User: The target is the transcriptional repressor NrdR from Betaproteobacteria: MHCPFCNGEYTQVSDSRVVAGGTVVRRRRRCSLCGKRFTTHERLSKKFPQIVKRSGVREEYDRKKLESSMMIALRKRSISAIQLDEAIMDIESSLVHTGEREVSSRFVGEQVMRVLFHLDRVAWVRFASVYHNFDNVHDFQDSVAKLGMTDSYFCGE
The starting design is a 64-residue minibinder: SMRAMMRAQLPYYQKIINEEIETIEELENAGDDGDPEKLDAIRRHKTILRNVQSMYRQTAAQLQ

In silico complex, binder last:
Amino acid sequence: MHCPFCNGEYTQVSDSRVVAGGTVVRRRRRCSLCGKRFTTHERLSKKFPQIVKRSGVREEYDRKKLESSMMIALRKRSISAIQLDEAIMDIESSLVHTGEREVSSRFVGEQVMRVLFHLDRVAWVRFASVYHNFDNVHDFQDSVAKLGMTDSYFCGE
Amino acid sequence: SMRAMMRAQLPYYQKIINEEIETIEELENAGDDGDPEKLDAIRRHKTILRNVQSMYRQTAAQLQ
């Protein structure tokens, strides 16, 4: 891979890690010519499915919409731009992995809930309050129980 | 137990409620009333506030 700053032909990998639930390889690289460091993500290249809203309306997957919703849930939380980006890559990998041409908006919401649970528990509660439609708090309580949340989790944050 | 978990949730919901109120006040007081992104953020945080308040009330009612 050539350097994006000076177009040098060779860059060296100084660190590699598997991220996004095993679906993305994050590499730290250094250019042999100019010495600049940068990060690359290696992931499956595929077309995303369409999103079928609860109304039945189909729309194209929009990363900016997903990112915006997650940023609202993560407001004032100590989460880096890289952590958010890799969480979104995790969700996107799940959409592609279905192999389907279409996925429900409910499936997308479930994937957001899954990544937020491990990323930040406050953000998870914020998102879940909107996702579960608040006329049905029983479904939210069931989701909390299924995820194995304990009394100490709710006391600690 | 389910009841112990529900009792532990109430203070946590109250903490989130308080944080959402502060966030909404900060956004409303920032002095850029025409910004569509700020108006959208206010709307979304107000929705979170209402939903967490409802979760608090329903959880408390179940503990009676």
How does it sit?

Model: Structures and outcomes alike are computed here, not measured. Two binder helices meet the target. On the first, Y12, Y13 and I16 touch target V122, V125 and F140, while E19 and E20 form salt bridges with R126, and E26 with K76. The second runs past target I72, R75, S129 and V137. Each candidate is compared with the baseline, the best design so far.

User: Binder H45, on the second helix, rests against target I72 and R75. What does H45->T do to binding?

Model: Predicted binding weakens, so the baseline stays. Threonine only grazes R75, and is probably too short to cover this patch.

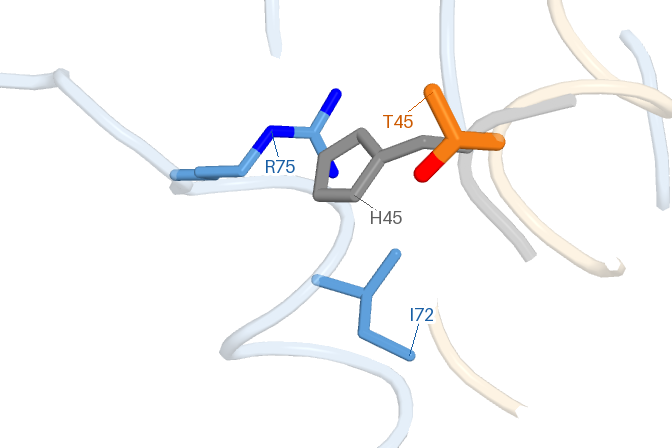
H45->T beside target I72 and R75, with the old side chain gray, the new one orange and target residues blue. Each close-up shows one of several predicted models, with close polar atoms joined by dashes; the discussion ignores those that don't recur across predictions.

User: Binder E20 pairs with target R126. Does E20->D weaken binding?

Model: No, it is predicted to strengthen it, and this becomes the baseline. Aspartate keeps the salt bridge, and binder Y12 gains contact with target R121. The shorter acid may hold R126 with less loss of flexibility.

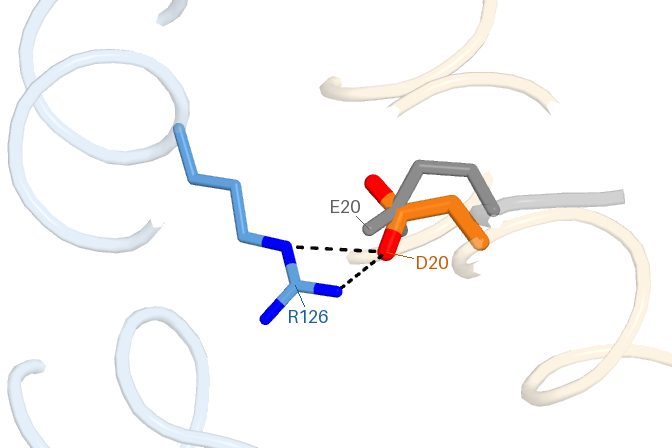
E20->D with target R126.

User: Binder T23 lies against target R75. Gain, loss or no change from T23->Q?

Model: A large predicted loss. No reliable bound arrangement emerges, so crowding by the longer side chain is only a guess.

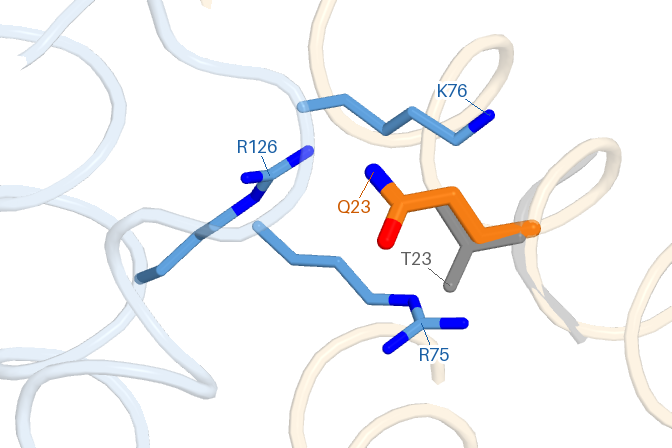
T23->Q with target R75, K76 and R126.

User: Binder Q58, on the second helix, touches target N136 and V137 and hydrogen-bonds to the V137 backbone. Would you expect Q58->Y to destabilise the complex?

Model: Yes, the modelled complex is less stable. Tyrosine touches V137 and Q141 but loses the backbone bond, which the ring's contacts apparently cannot repay.

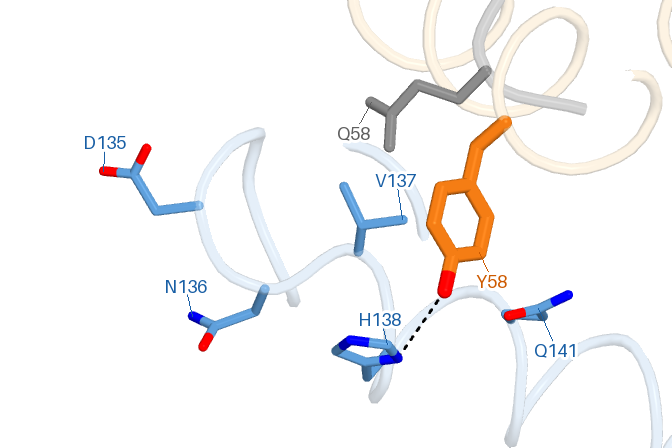
Q58->Y with target D135, N136, V137, H138 and Q141.

User: Binder M5 touches target V144 and T150, D20 pairs with R126, and I48 leans on R126. Does M5->I/D20->E/I48->A bind more tightly or more loosely?

Model: Far more loosely, by prediction, with no trustworthy placement. It undoes the helpful aspartate and trims a hydrophobic neighbour of R126, but the swaps' shares cannot be separated.

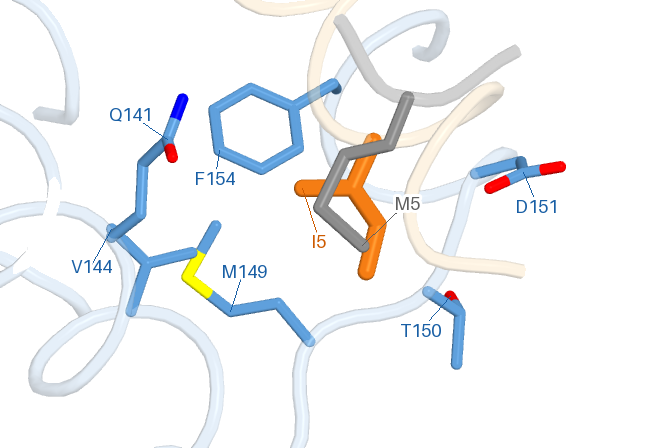
M5->I with target Q141, V144, M149, T150, D151 and F154.

User: Binder I16, midway along the first helix, sits on target V122 and V125. Is I16->L an upgrade or a downgrade?

Model: A large predicted downgrade, leaving the binding mode uncertain. Leucine has the same volume but branches farther from the backbone, so shape probably matters here.

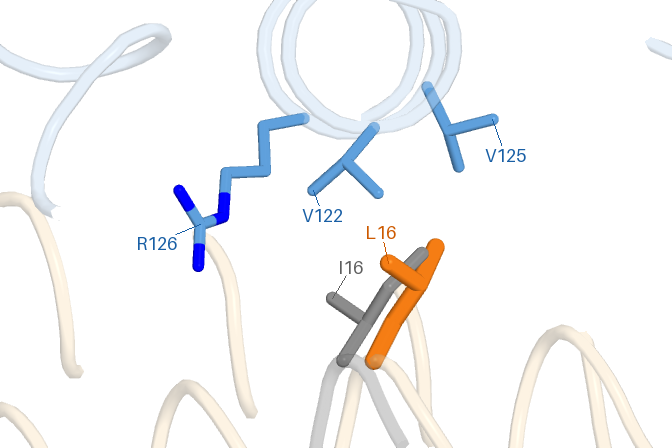
I16->L with target V122, V125 and R126.

User: Binder D20 holds its salt bridge to target R126. What follows from D20->W?

Model: Predicted binding becomes much weaker, and the binder finds no dependable position. Tryptophan removes the charge and adds bulk, and either could hurt.

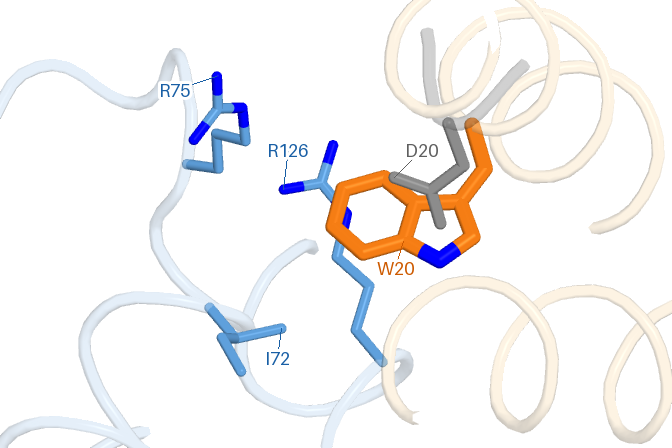
D20->W with target I72, R75 and R126.

User: Does I16->V, at that contact with target V122 and V125, weaken binding?

Model: No, predicted binding strengthens, making this the baseline. Valine keeps those contacts and adds R126, while binder K15 reaches V122. A smaller side chain that still branches near the backbone may let the helix settle closer.

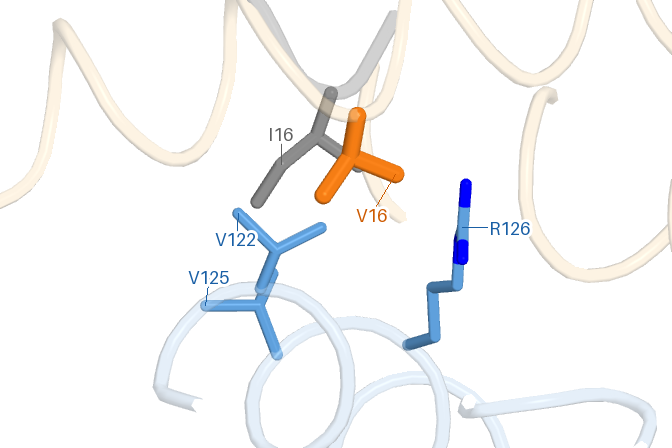
I16->V with target V122, V125 and R126.

User: Binder N51 hydrogen-bonds to the backbone of target S129 and touches S129 and F134. Gain, loss or no change from N51->Y?

Model: A large computed loss, without a credible docked structure. The ring probably cannot fit where the small amide meets the backbone.

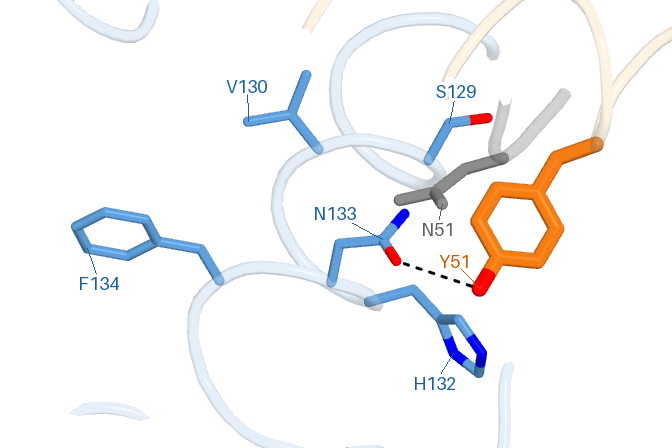
N51->Y with target S129, V130, H132, N133 and F134.

User: Binder A41, on the second helix, only brushes target I72 and R75. Would A41->I destabilise the complex?

Model: No, predicted stability stays about the same, and the baseline stands. Isoleucine settles against I72, but the extra contact seems to add little.

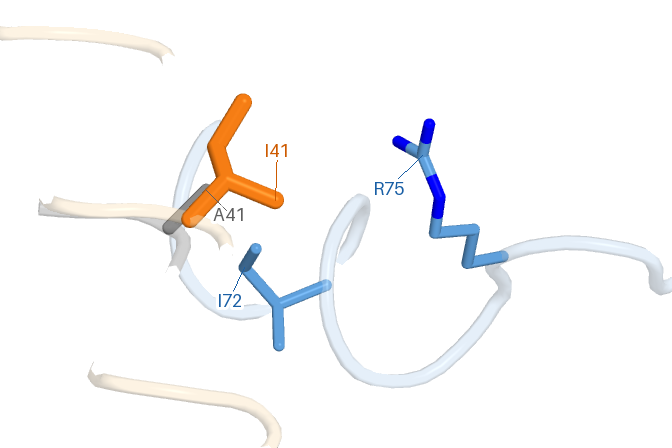
A41->I with target I72 and R75.

User: Binder E22 and E26 pair with target K76, and T47 skims V130. Is E22->D/E26->K/T47->R tighter or looser?

Model: Much looser in the prediction, with no convincing arrangement. Added positive charge facing a basic surface is a plausible cause, though no swap is isolated.

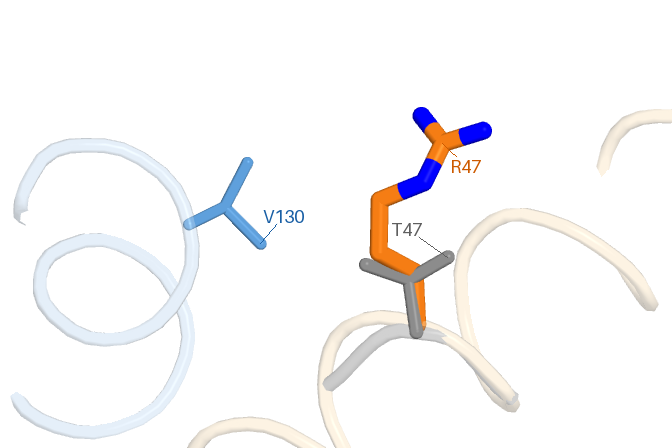
T47->R near target V130, with the candidate laid onto the earlier design's pose.

User: Binder T23 still touches target R75. With V16 in place, is T23->Q an upgrade or a downgrade?

Model: A large predicted downgrade again. Glutamine hydrogen-bonds to R75 and touches K76, but binder E22 loses its bridge to K76 and H45 leaves I72. The longer side chain seems to disturb its neighbours.

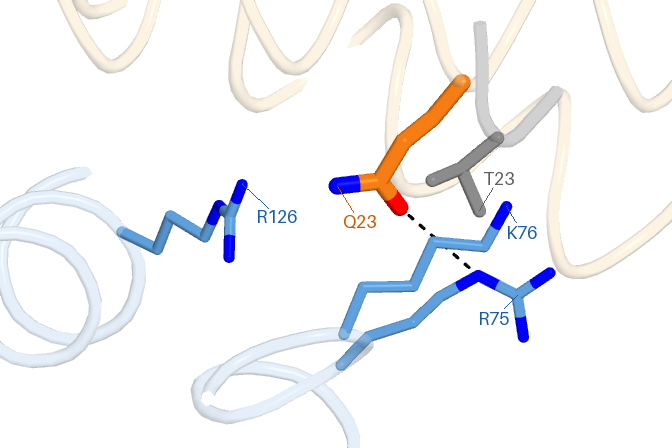
T23->Q with target R75, K76 and R126.

User: Binder E26 pairs with target K76, N51 bonds to the S129 backbone, and Q58 touches V137. What does E26->F/N51->Q/Q58->A do?

Model: Predicted binding becomes far weaker. F26 makes no lasting contact, Q51 touches S129 without the hydrogen bond, and A58 hardly reaches V137. Each loss could contribute.

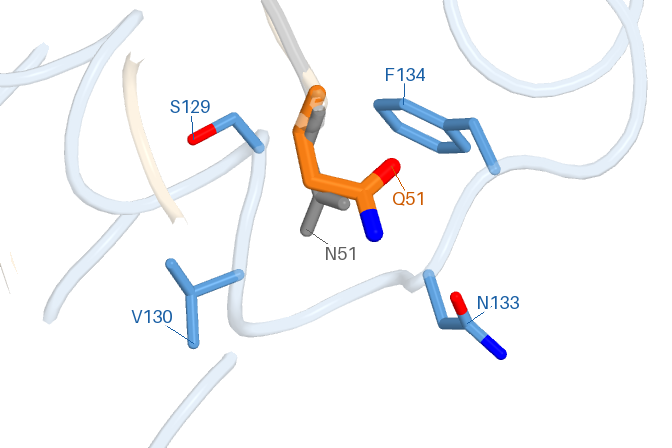
N51->Q with target S129, V130, N133 and F134.

User: Binder M6 touches target Q141, Q9 touches V144, and A41 brushes I72 and R75. Does M6->K/Q9->L/A41->I weaken binding?

Model: No, predicted binding strengthens, and all three swaps enter the baseline. K6 stays on Q141, I41 meets I72, and L9 nestles against W124, F140 and F154. Leucine suits that aromatic patch, and A41->I alone changed little, but this candidate cannot separate K6 from L9.

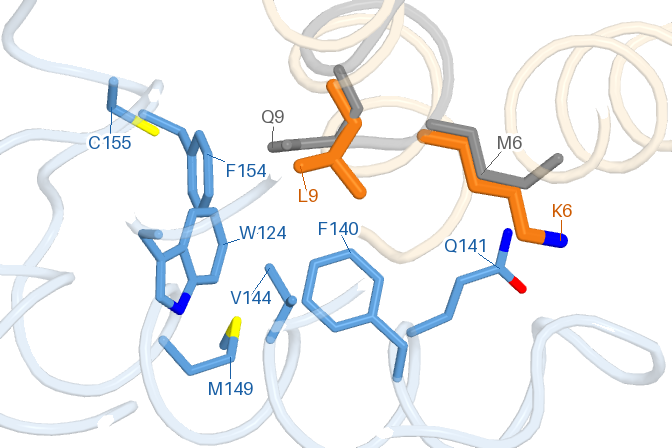
Q9->L and M6->K with target W124, F140, Q141, V144, M149, F154 and C155.

User: Binder L9 now touches target W124, F140 and F154. Gain, loss or no change from L9->A?

Model: A predicted loss. Alanine only grazes F154, and binder M5 loses V144. This suggests that the aromatic patch needs a substantial hydrophobic side chain.

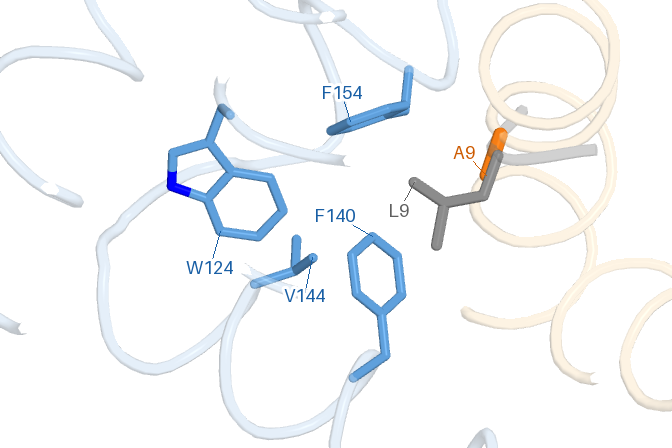
L9->A with target W124, F140, V144 and F154.

User: Binder V16 contacts target V122, V125 and R126. Would V16->I destabilise the complex?

Model: Yes, the computed complex is less stable. Isoleucine loses R126, and binder L9, K15 and V52 lose W124, V122 and V125 respectively. Its extra carbon may prop the surfaces apart.

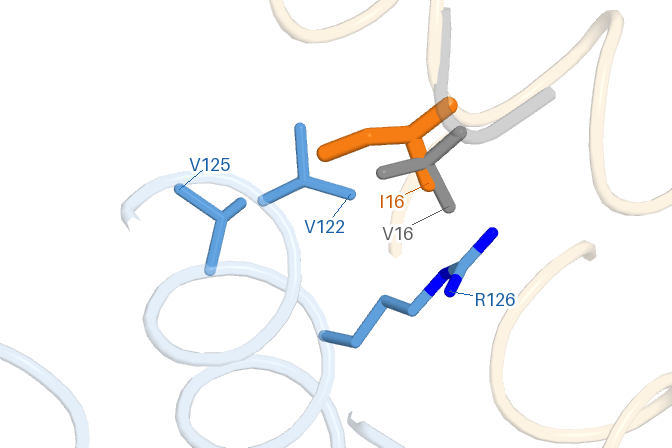
V16->I with target V122, V125 and R126.

User: Binder E26 pairs with target K76. Does E26->D bind more tightly or more loosely?

Model: Neither; it is predicted to bind about as well, so E26 stays. Aspartate keeps the salt bridge, perhaps because the flexible lysine accommodates either length.

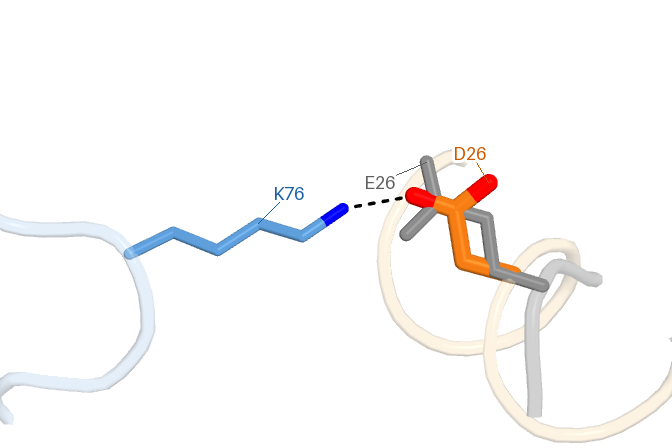
E26->D with target K76.

User: Which design comes out best?

Model: The one carrying M6->K/Q9->L/I16->V/E20->D/A41->I, with a confidently modelled interface and far better predicted binding than the start.
Its sequence is: SMRAMKRALLPYYQKVINEDIETIEELENAGDDGDPEKLDIIRRHKTILRNVQSMYRQTAAQLQ

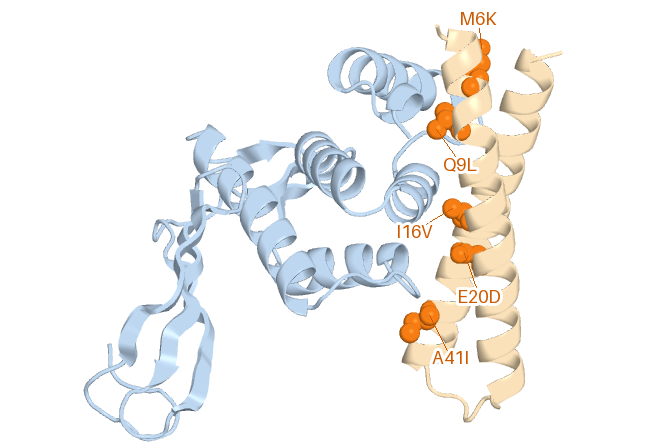
The final complex, with the target pale blue, the binder pale orange and side chains that differ from the start as orange spheres.

User: What does this target want from a binder?

Model: The predictions favor closely fitted hydrophobic side chains on the first helix: leucine at binder position 9 against target W124, F140 and F154, and valine at 16 against V122, V125 and R126. Farther along, they favor acids facing the basic residues, with aspartate at 20 for R126 and either acid at 26 for K76. On the second helix, they favor keeping H45 beside target R75, and the amides N51 and Q58 for backbone hydrogen bonds at S129 and V137.

They disfavor shrinking binder L9 or H45, isoleucine and especially leucine at 16, glutamine at 23, and aromatic rings at 20, 51 or 58. Added positive charge near target K76 is suspect, though seen only in combination. An extra contact alone, as at binder position 41, need not improve predicted binding.